Researcher: This site on the DUF190 domain-containing protein sets acidic side chains beside hydrophobic ones, across helices and loops. How does a nanobody cover the greasy parts while giving the charges partners to replace water?

The target is: MPSITIYTSTSYKMDPPVFAEFAVSLANLAKDILKAKDSNIHITYLTGDIGYGTPVYLEAKLRNEVFRNEMVMNEFLKQVDLLIKENIGVVARIRCFLYEKNYIFGKN

The starting nanobody is: QVQLQESGGGLVQPGGSLRLSCAASGGTLGDEKTYWVRQAPGEGREWVSSINGKEGRTFYADSVKGRFTIARDNVKNTLYLLMDSLKSDDTAVYYCAKLVRSETQGISYHWGQGTQVTVSS

Backbone model:
């Protein structure tokens, strides 16, 4: 973690080189604001039908850390919102979920 | 609708410099994000650089950082890419691109026709 997934409807699809730049920028936000280690960042892009709600959705799954307080999380949300507006030109739904370390089980 | 036309490509020796231009017509570049992207033979399109319109904030791929400079002139409605210290790996067709939004039809990216850069000894 961070594990970040962005979804767009097909009408809001980023062209591959645009997504490449978006992903680098998003990883930098995670490193700078969330203090994430580069090797722990995983960013996935999926396109398809969004059957209800806005055509762009971003979800981040994060480890809860003491320094990731409300101020830090609000700054991350703000900068992610700006990044999406710059690259896709719309207001997206953005949700971050913070999980307690003891309830995160992983491999690799 | 905005049309984008790249120019300034050519043949250059390693270590040389070129300046690419992307002229917009039928609309303005404005404050919207614009991109330089390149495509080498037999490869996919690779992002090179972008500029955020309002603040003029610039971004570069690691492969070109320190050697390439992106700039925008809103008076001339033109995007530039200054390429220094060129390497054979920089040989590609270079395209500029701009986001195009429709309130009813979603988004697309408008691409220019490209300009060939060849770095060869």

Modeller: All structures and effects on binding here are computed, with nothing measured in an assay. Numbering runs sequentially along each chain, not by an antibody scheme. At the start, binder Lys33 forms a salt bridge with target Glu21, framework residues cover target Pro17, and CDR3 lies against the target's loops.

Researcher: What does Y109R do in the first round?

Modeller: It is far inferior by the score. In the parent sequence, meaning the best design so far, CDR3's Tyr109 rests against target Met14, Asp15 and Val18 and hydrogen-bonds to the backbone of target Asn87. The arginine variant has no reliable predicted placement. A flexible, charged chain probably substitutes poorly for the ring, even near an aspartate.

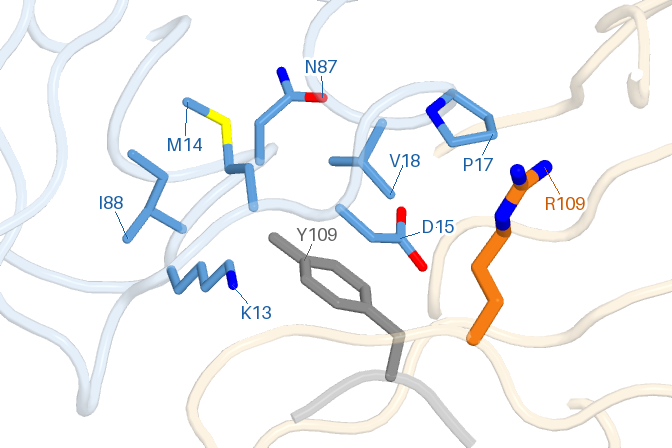
Y109R is shown with the old side chain gray, the new one orange and target residues blue, including Met14, Asp15, Val18 and Asn87. In every panel, a dashed line is a polar contact in that particular model; some don't hold up in repeat predictions, and the text doesn't count them.

Researcher: What about N52Q with G106A?

Modeller: By the score, the pair is far inferior. Asn52 in CDR2 touches and hydrogen-bonds to target Glu86, while Gly106 in CDR3 just grazes target Ser11 and Tyr12. The new contacts are uncertain. The longer amide may overshoot its partner, or alanine may restrict the loop, but the effects cannot be separated.

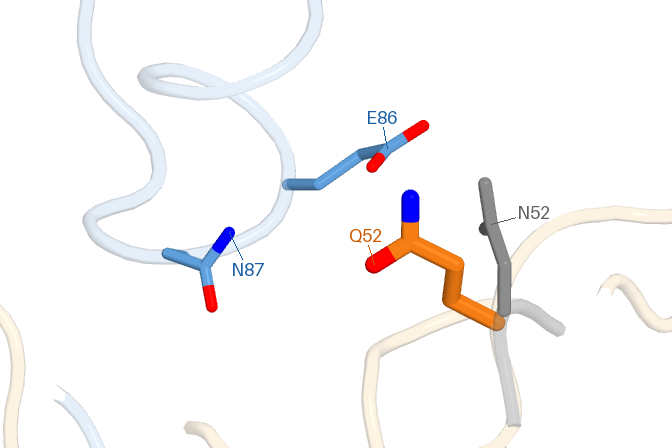
N52Q is overlaid on the parent's pose beside target Glu86 and Asn87.

Researcher: How do K33R and N52L fare together?

Modeller: They are far inferior by the score. Besides its salt bridge to target Glu21, Lys33 in CDR1 hydrogen-bonds to target Asn87. Arginine keeps the charge but changes its shape, and leucine cannot reproduce binder Asn52's side-chain hydrogen bonding. Either could matter, and no dependable complex emerges to distinguish them.

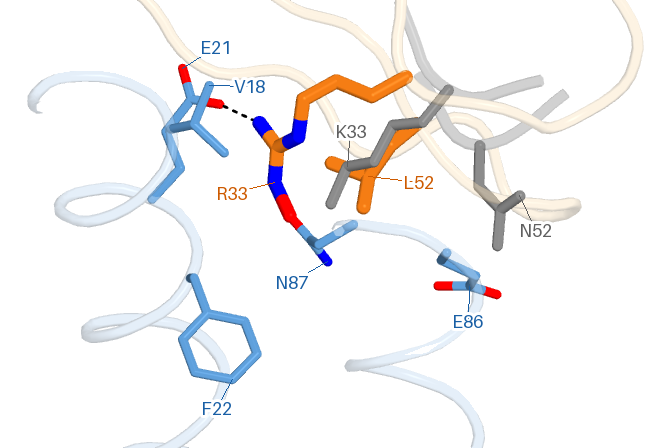
K33R and N52L appear with target Val18, Glu21, Glu86 and Asn87.

Researcher: And R101L alone?

Modeller: That edit is inferior by the score. Arg101 in CDR3 lies against target Gly89 and hydrogen-bonds to its backbone. Leucine is shorter and has no side-chain donor, a plausible cause, although the variant's position on the target is unresolved.

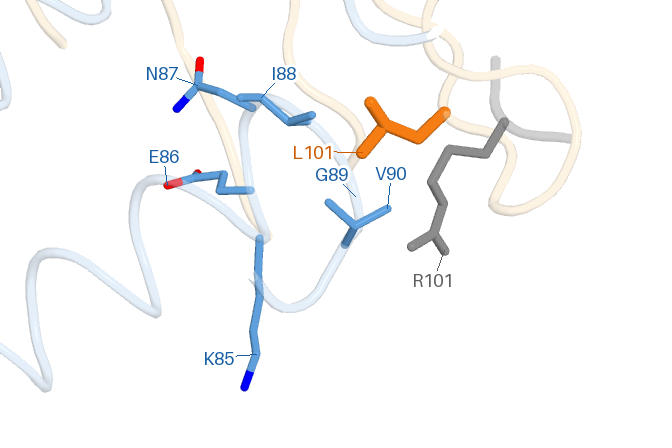
R101L is drawn near target Ile88, Gly89 and Val90.

Researcher: What follows from S50D plus G106Y?

Modeller: A design far inferior by the score, with no trustworthy docking arrangement. Ser50 in CDR2 hydrogen-bonds to target Glu21, so aspartate would put like charges together. Tyrosine also adds bulk where binder Gly106 skims the target. Both repulsion and crowding are possible.

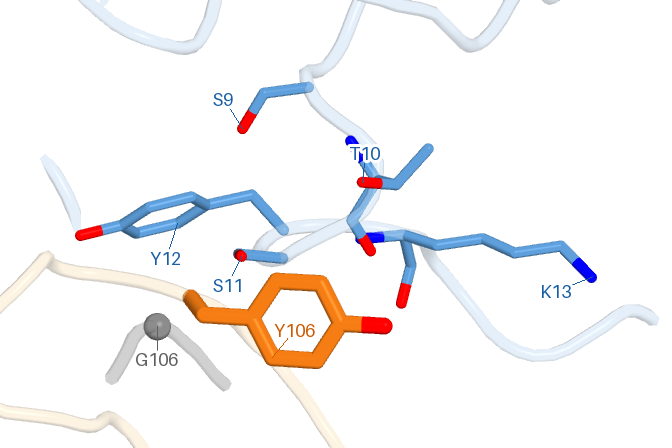
G106Y is superimposed on the parent's pose near target Ser11, Tyr12 and Lys13.

Researcher: How does the round with G56D and T104D turn out?

Modeller: It is superior by the score, and both edits enter the parent sequence. Neither position, in CDR2 and CDR3 respectively, holds a steady target contact before or after. Elsewhere, binder Phe59 gains contact with target Glu21, binder Ser50 loses its hydrogen bond to that residue, and binder Asn52 stops resting against target Glu86. These shifts do not explain the gain, and neither aspartate can be credited alone.

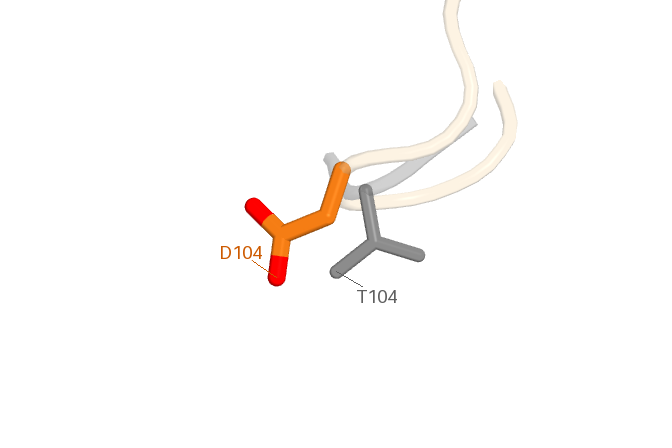
T104D is shown with no target residue close enough to draw.

Researcher: On that parent, what does Y109I do?

Modeller: The score rates it inferior. Isoleucine still touches target Asp15, but gives up tyrosine's contacts with target Met14, Val18 and Asn87. Binder Ile107 trades its backbone hydrogen bond with target Ser11 for one with target Ile88 and leaves target Tyr12, while binder Leu99 leaves target Ile88. Binder Lys33 and Tyr35 gain packing against target Glu21, apparently too little to offset the disturbance in CDR3.

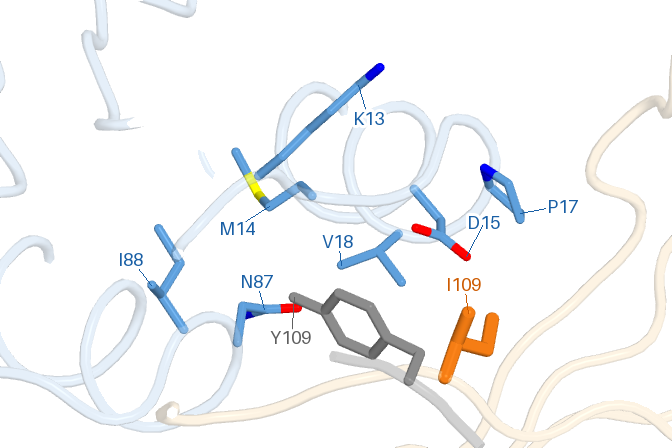
Y109I appears among target Met14, Asp15, Val18 and Asn87.

Researcher: And Y109R in this background?

Modeller: It is again far inferior by the score. Binder Tyr109 has the same partners as at the start, and with arginine the nanobody cannot be placed reliably. The added aspartates do not make this substitution tolerable.

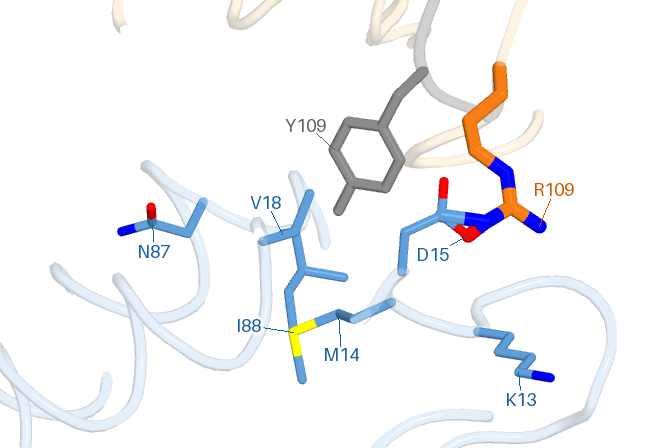
Y109R is drawn with target Met14, Asp15, Val18 and Asn87.

Researcher: What happens with R101Y and Q105R?

Modeller: Together they are far inferior by the score. In this parent's CDR3, Arg101 sits against target Gly89 and Gln105 brushes target Ser11. The variant's contacts cannot be read with confidence. An arginine further along the loop may be no substitute for the one removed, though either edit could be responsible.

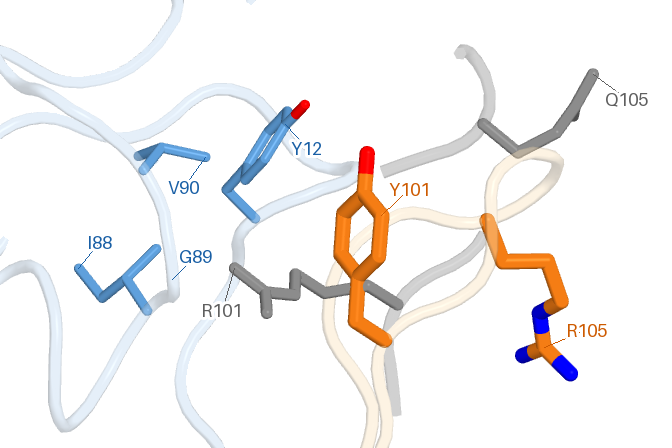
R101Y and Q105R appear with target Tyr12, Ile88, Gly89 and Val90.

Researcher: How does I107V compare?

Modeller: Valine is superior by the score and joins the parent sequence. Like isoleucine, it makes a backbone-to-backbone hydrogen bond with target Ser11 and nestles against target Tyr12 and Ile88. Binder Leu99 also gains contact with target Asn87. Valine remains hydrophobic and beta-branched with one carbon fewer, which may let CDR3 settle more comfortably.

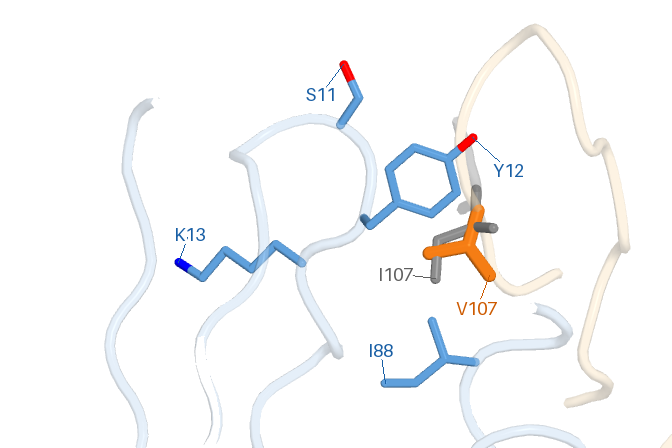
I107V is shown beside target Ser11, Tyr12, Lys13 and Ile88.

Researcher: What of R57N combined with R101Q?

Modeller: That combination is far inferior by the score. In the current parent, Arg57 in CDR2 forms a salt bridge with target Glu86, while binder Arg101 only grazes target Gly89. The variant's placement is uncertain. Removing two positive charges may suit this acidic site poorly, but each edit's share is unknown.

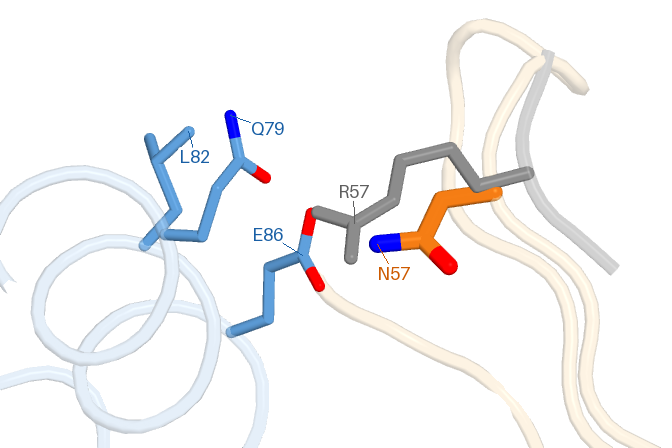
R57N is laid onto the parent's pose near target Gln79, Leu82 and Glu86.

Researcher: Where does V107W rank?

Modeller: Far inferior to the parent sequence by the score. Binder Val107 fits against target Tyr12 and Ile88 while its backbone bonds to target Ser11, and tryptophan yields no convincing complex. Since valine also outranks isoleucine, I infer that room here is limited.

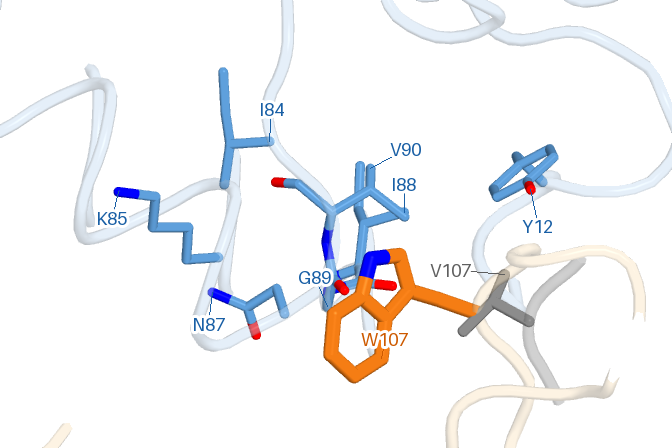
V107W is overlaid on the parent's pose among target Tyr12, Asn87, Ile88 and Gly89.

Researcher: What is the result for Y109F?

Modeller: It is far inferior by the score. Phenylalanine retains contact with target Val18 but loses target Met14, Asp15 and the hydrogen bond to Asn87. Binder Arg57 also loses its salt bridge to target Glu86, and binder Phe59 parts from target Ser25. Only a hydroxyl is removed, suggesting that it anchors the ring. Every replacement tried here lacks that pairing of ring and hydroxyl, though the contacts do not clearly explain isoleucine's milder penalty in an earlier parent.

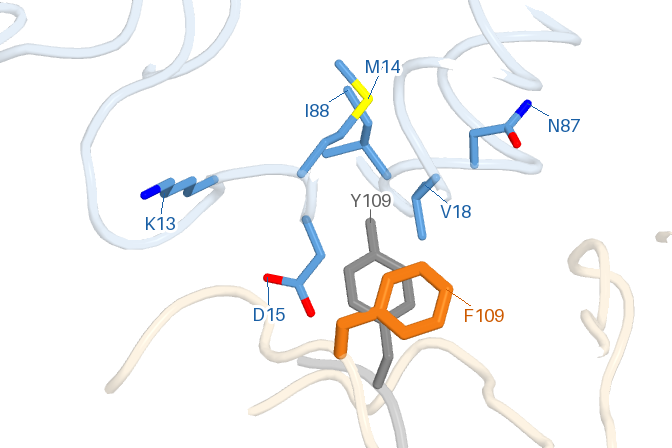
Y109F appears with target Met14, Asp15, Val18 and Asn87.

Researcher: And K33R alongside V107P?

Modeller: The score puts this pair far inferior, and its binding geometry is unresolved. Binder Lys33 here bridges to target Glu21, touches target Glu86 and Asn87, and hydrogen-bonds to the latter, so arginine's broader tip might fit badly. Proline lacks a backbone NH and could break binder Val107's bond to target Ser11. Neither edit is tested alone.

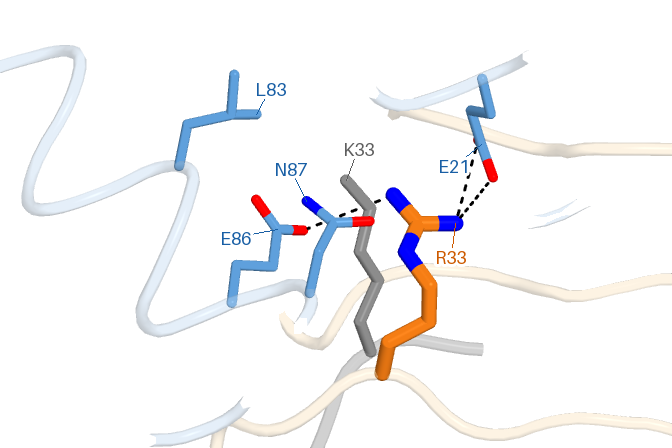
K33R is drawn with target Glu21, Leu83, Glu86 and Asn87.

Researcher: How does G106T do?

Modeller: It comes out inferior by the score. Threonine makes fuller contact with target Ser11 than glycine does, but binder Phe59 loses target Ser25 and binder Leu99 loses target Asn87. Glycine may permit a loop shape that larger residues resist, which also fits the paired rounds with alanine and tyrosine here.

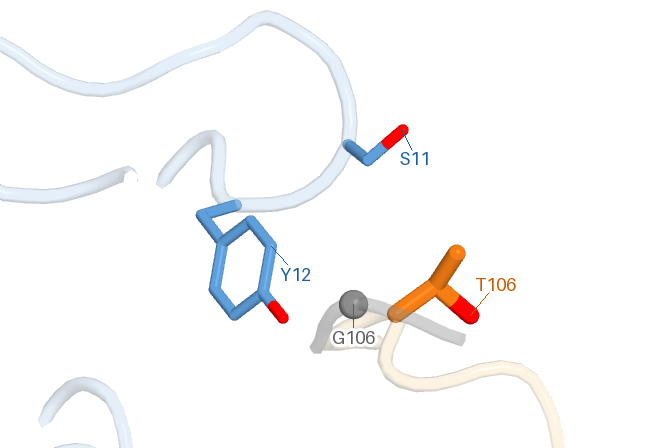
G106T is shown next to target Ser11 and Tyr12.

Researcher: What does F59L give?

Modeller: A design superior by the score, so the edit is kept. Phe59 in CDR2 lies against target Glu21 and Ser25, and leucine holds both while adding target Val24. Binder Lys33 gains a salt bridge to target Glu86, and both it and binder Tyr35 gain packing against target Glu21, although binder Leu99 loses target Asn87. A smaller, branched side chain may follow this helix better than a flat ring.

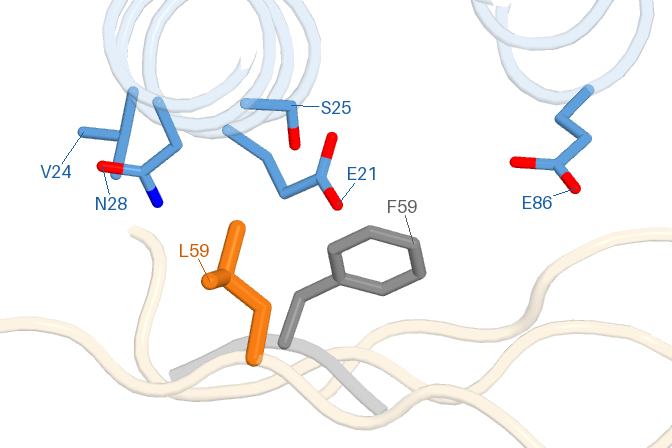
F59L appears with target Glu21, Val24, Ser25 and Asn28.

Researcher: Which design ranks highest overall?

Modeller: The one carrying G56D, F59L, T104D and I107V. It is far superior to the start by the score, and its interface is predicted with confidence.

Its sequence is: QVQLQESGGGLVQPGGSLRLSCAASGGTLGDEKTYWVRQAPGEGREWVSSINGKEDRTLYADSVKGRFTIARDNVKNTLYLLMDSLKSDDTAVYYCAKLVRSEDQGVSYHWGQGTQVTVSS

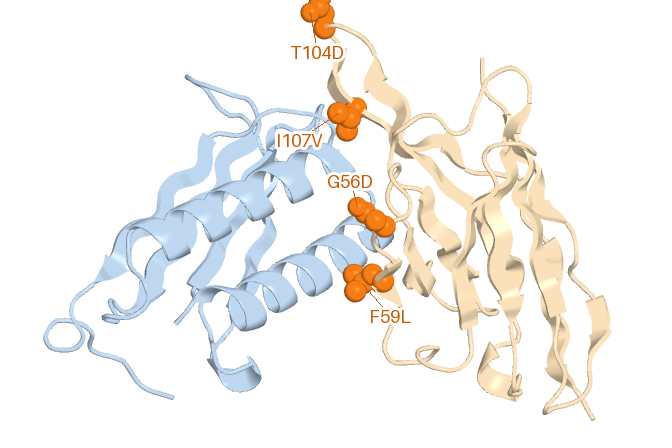
The whole final complex shows the target in pale blue and the binder in pale orange, with side chains that differ from the start as orange spheres.

Researcher: So what does this target want from a binder?

Modeller: In the binder's CDR3, the predictions favor tyrosine at 109 for both packing and hydrogen bonding, a compact hydrophobic residue at 107 with its backbone free to pair with target Ser11, glycine at 106, and arginine at 101 beside target Gly89. In CDR2 they favor leucine over phenylalanine at 59. Aspartates at binder positions 56 and 104 are favored as a pair, for unclear reasons.

The best model also meets target Glu21 and Glu86 with positive charge from binder Lys33 and Arg57, and binder Ser50 again hydrogen-bonds to target Glu21, though these binder positions are edited only in combinations. Framework Val37, Trp47 and Trp111 cover target Pro17 and remain untested.

The predictions argue against replacing binder Tyr109, even with phenylalanine, adding bulk at binder positions 106 or 107, and, less certainly, removing polar partners from the target's glutamates.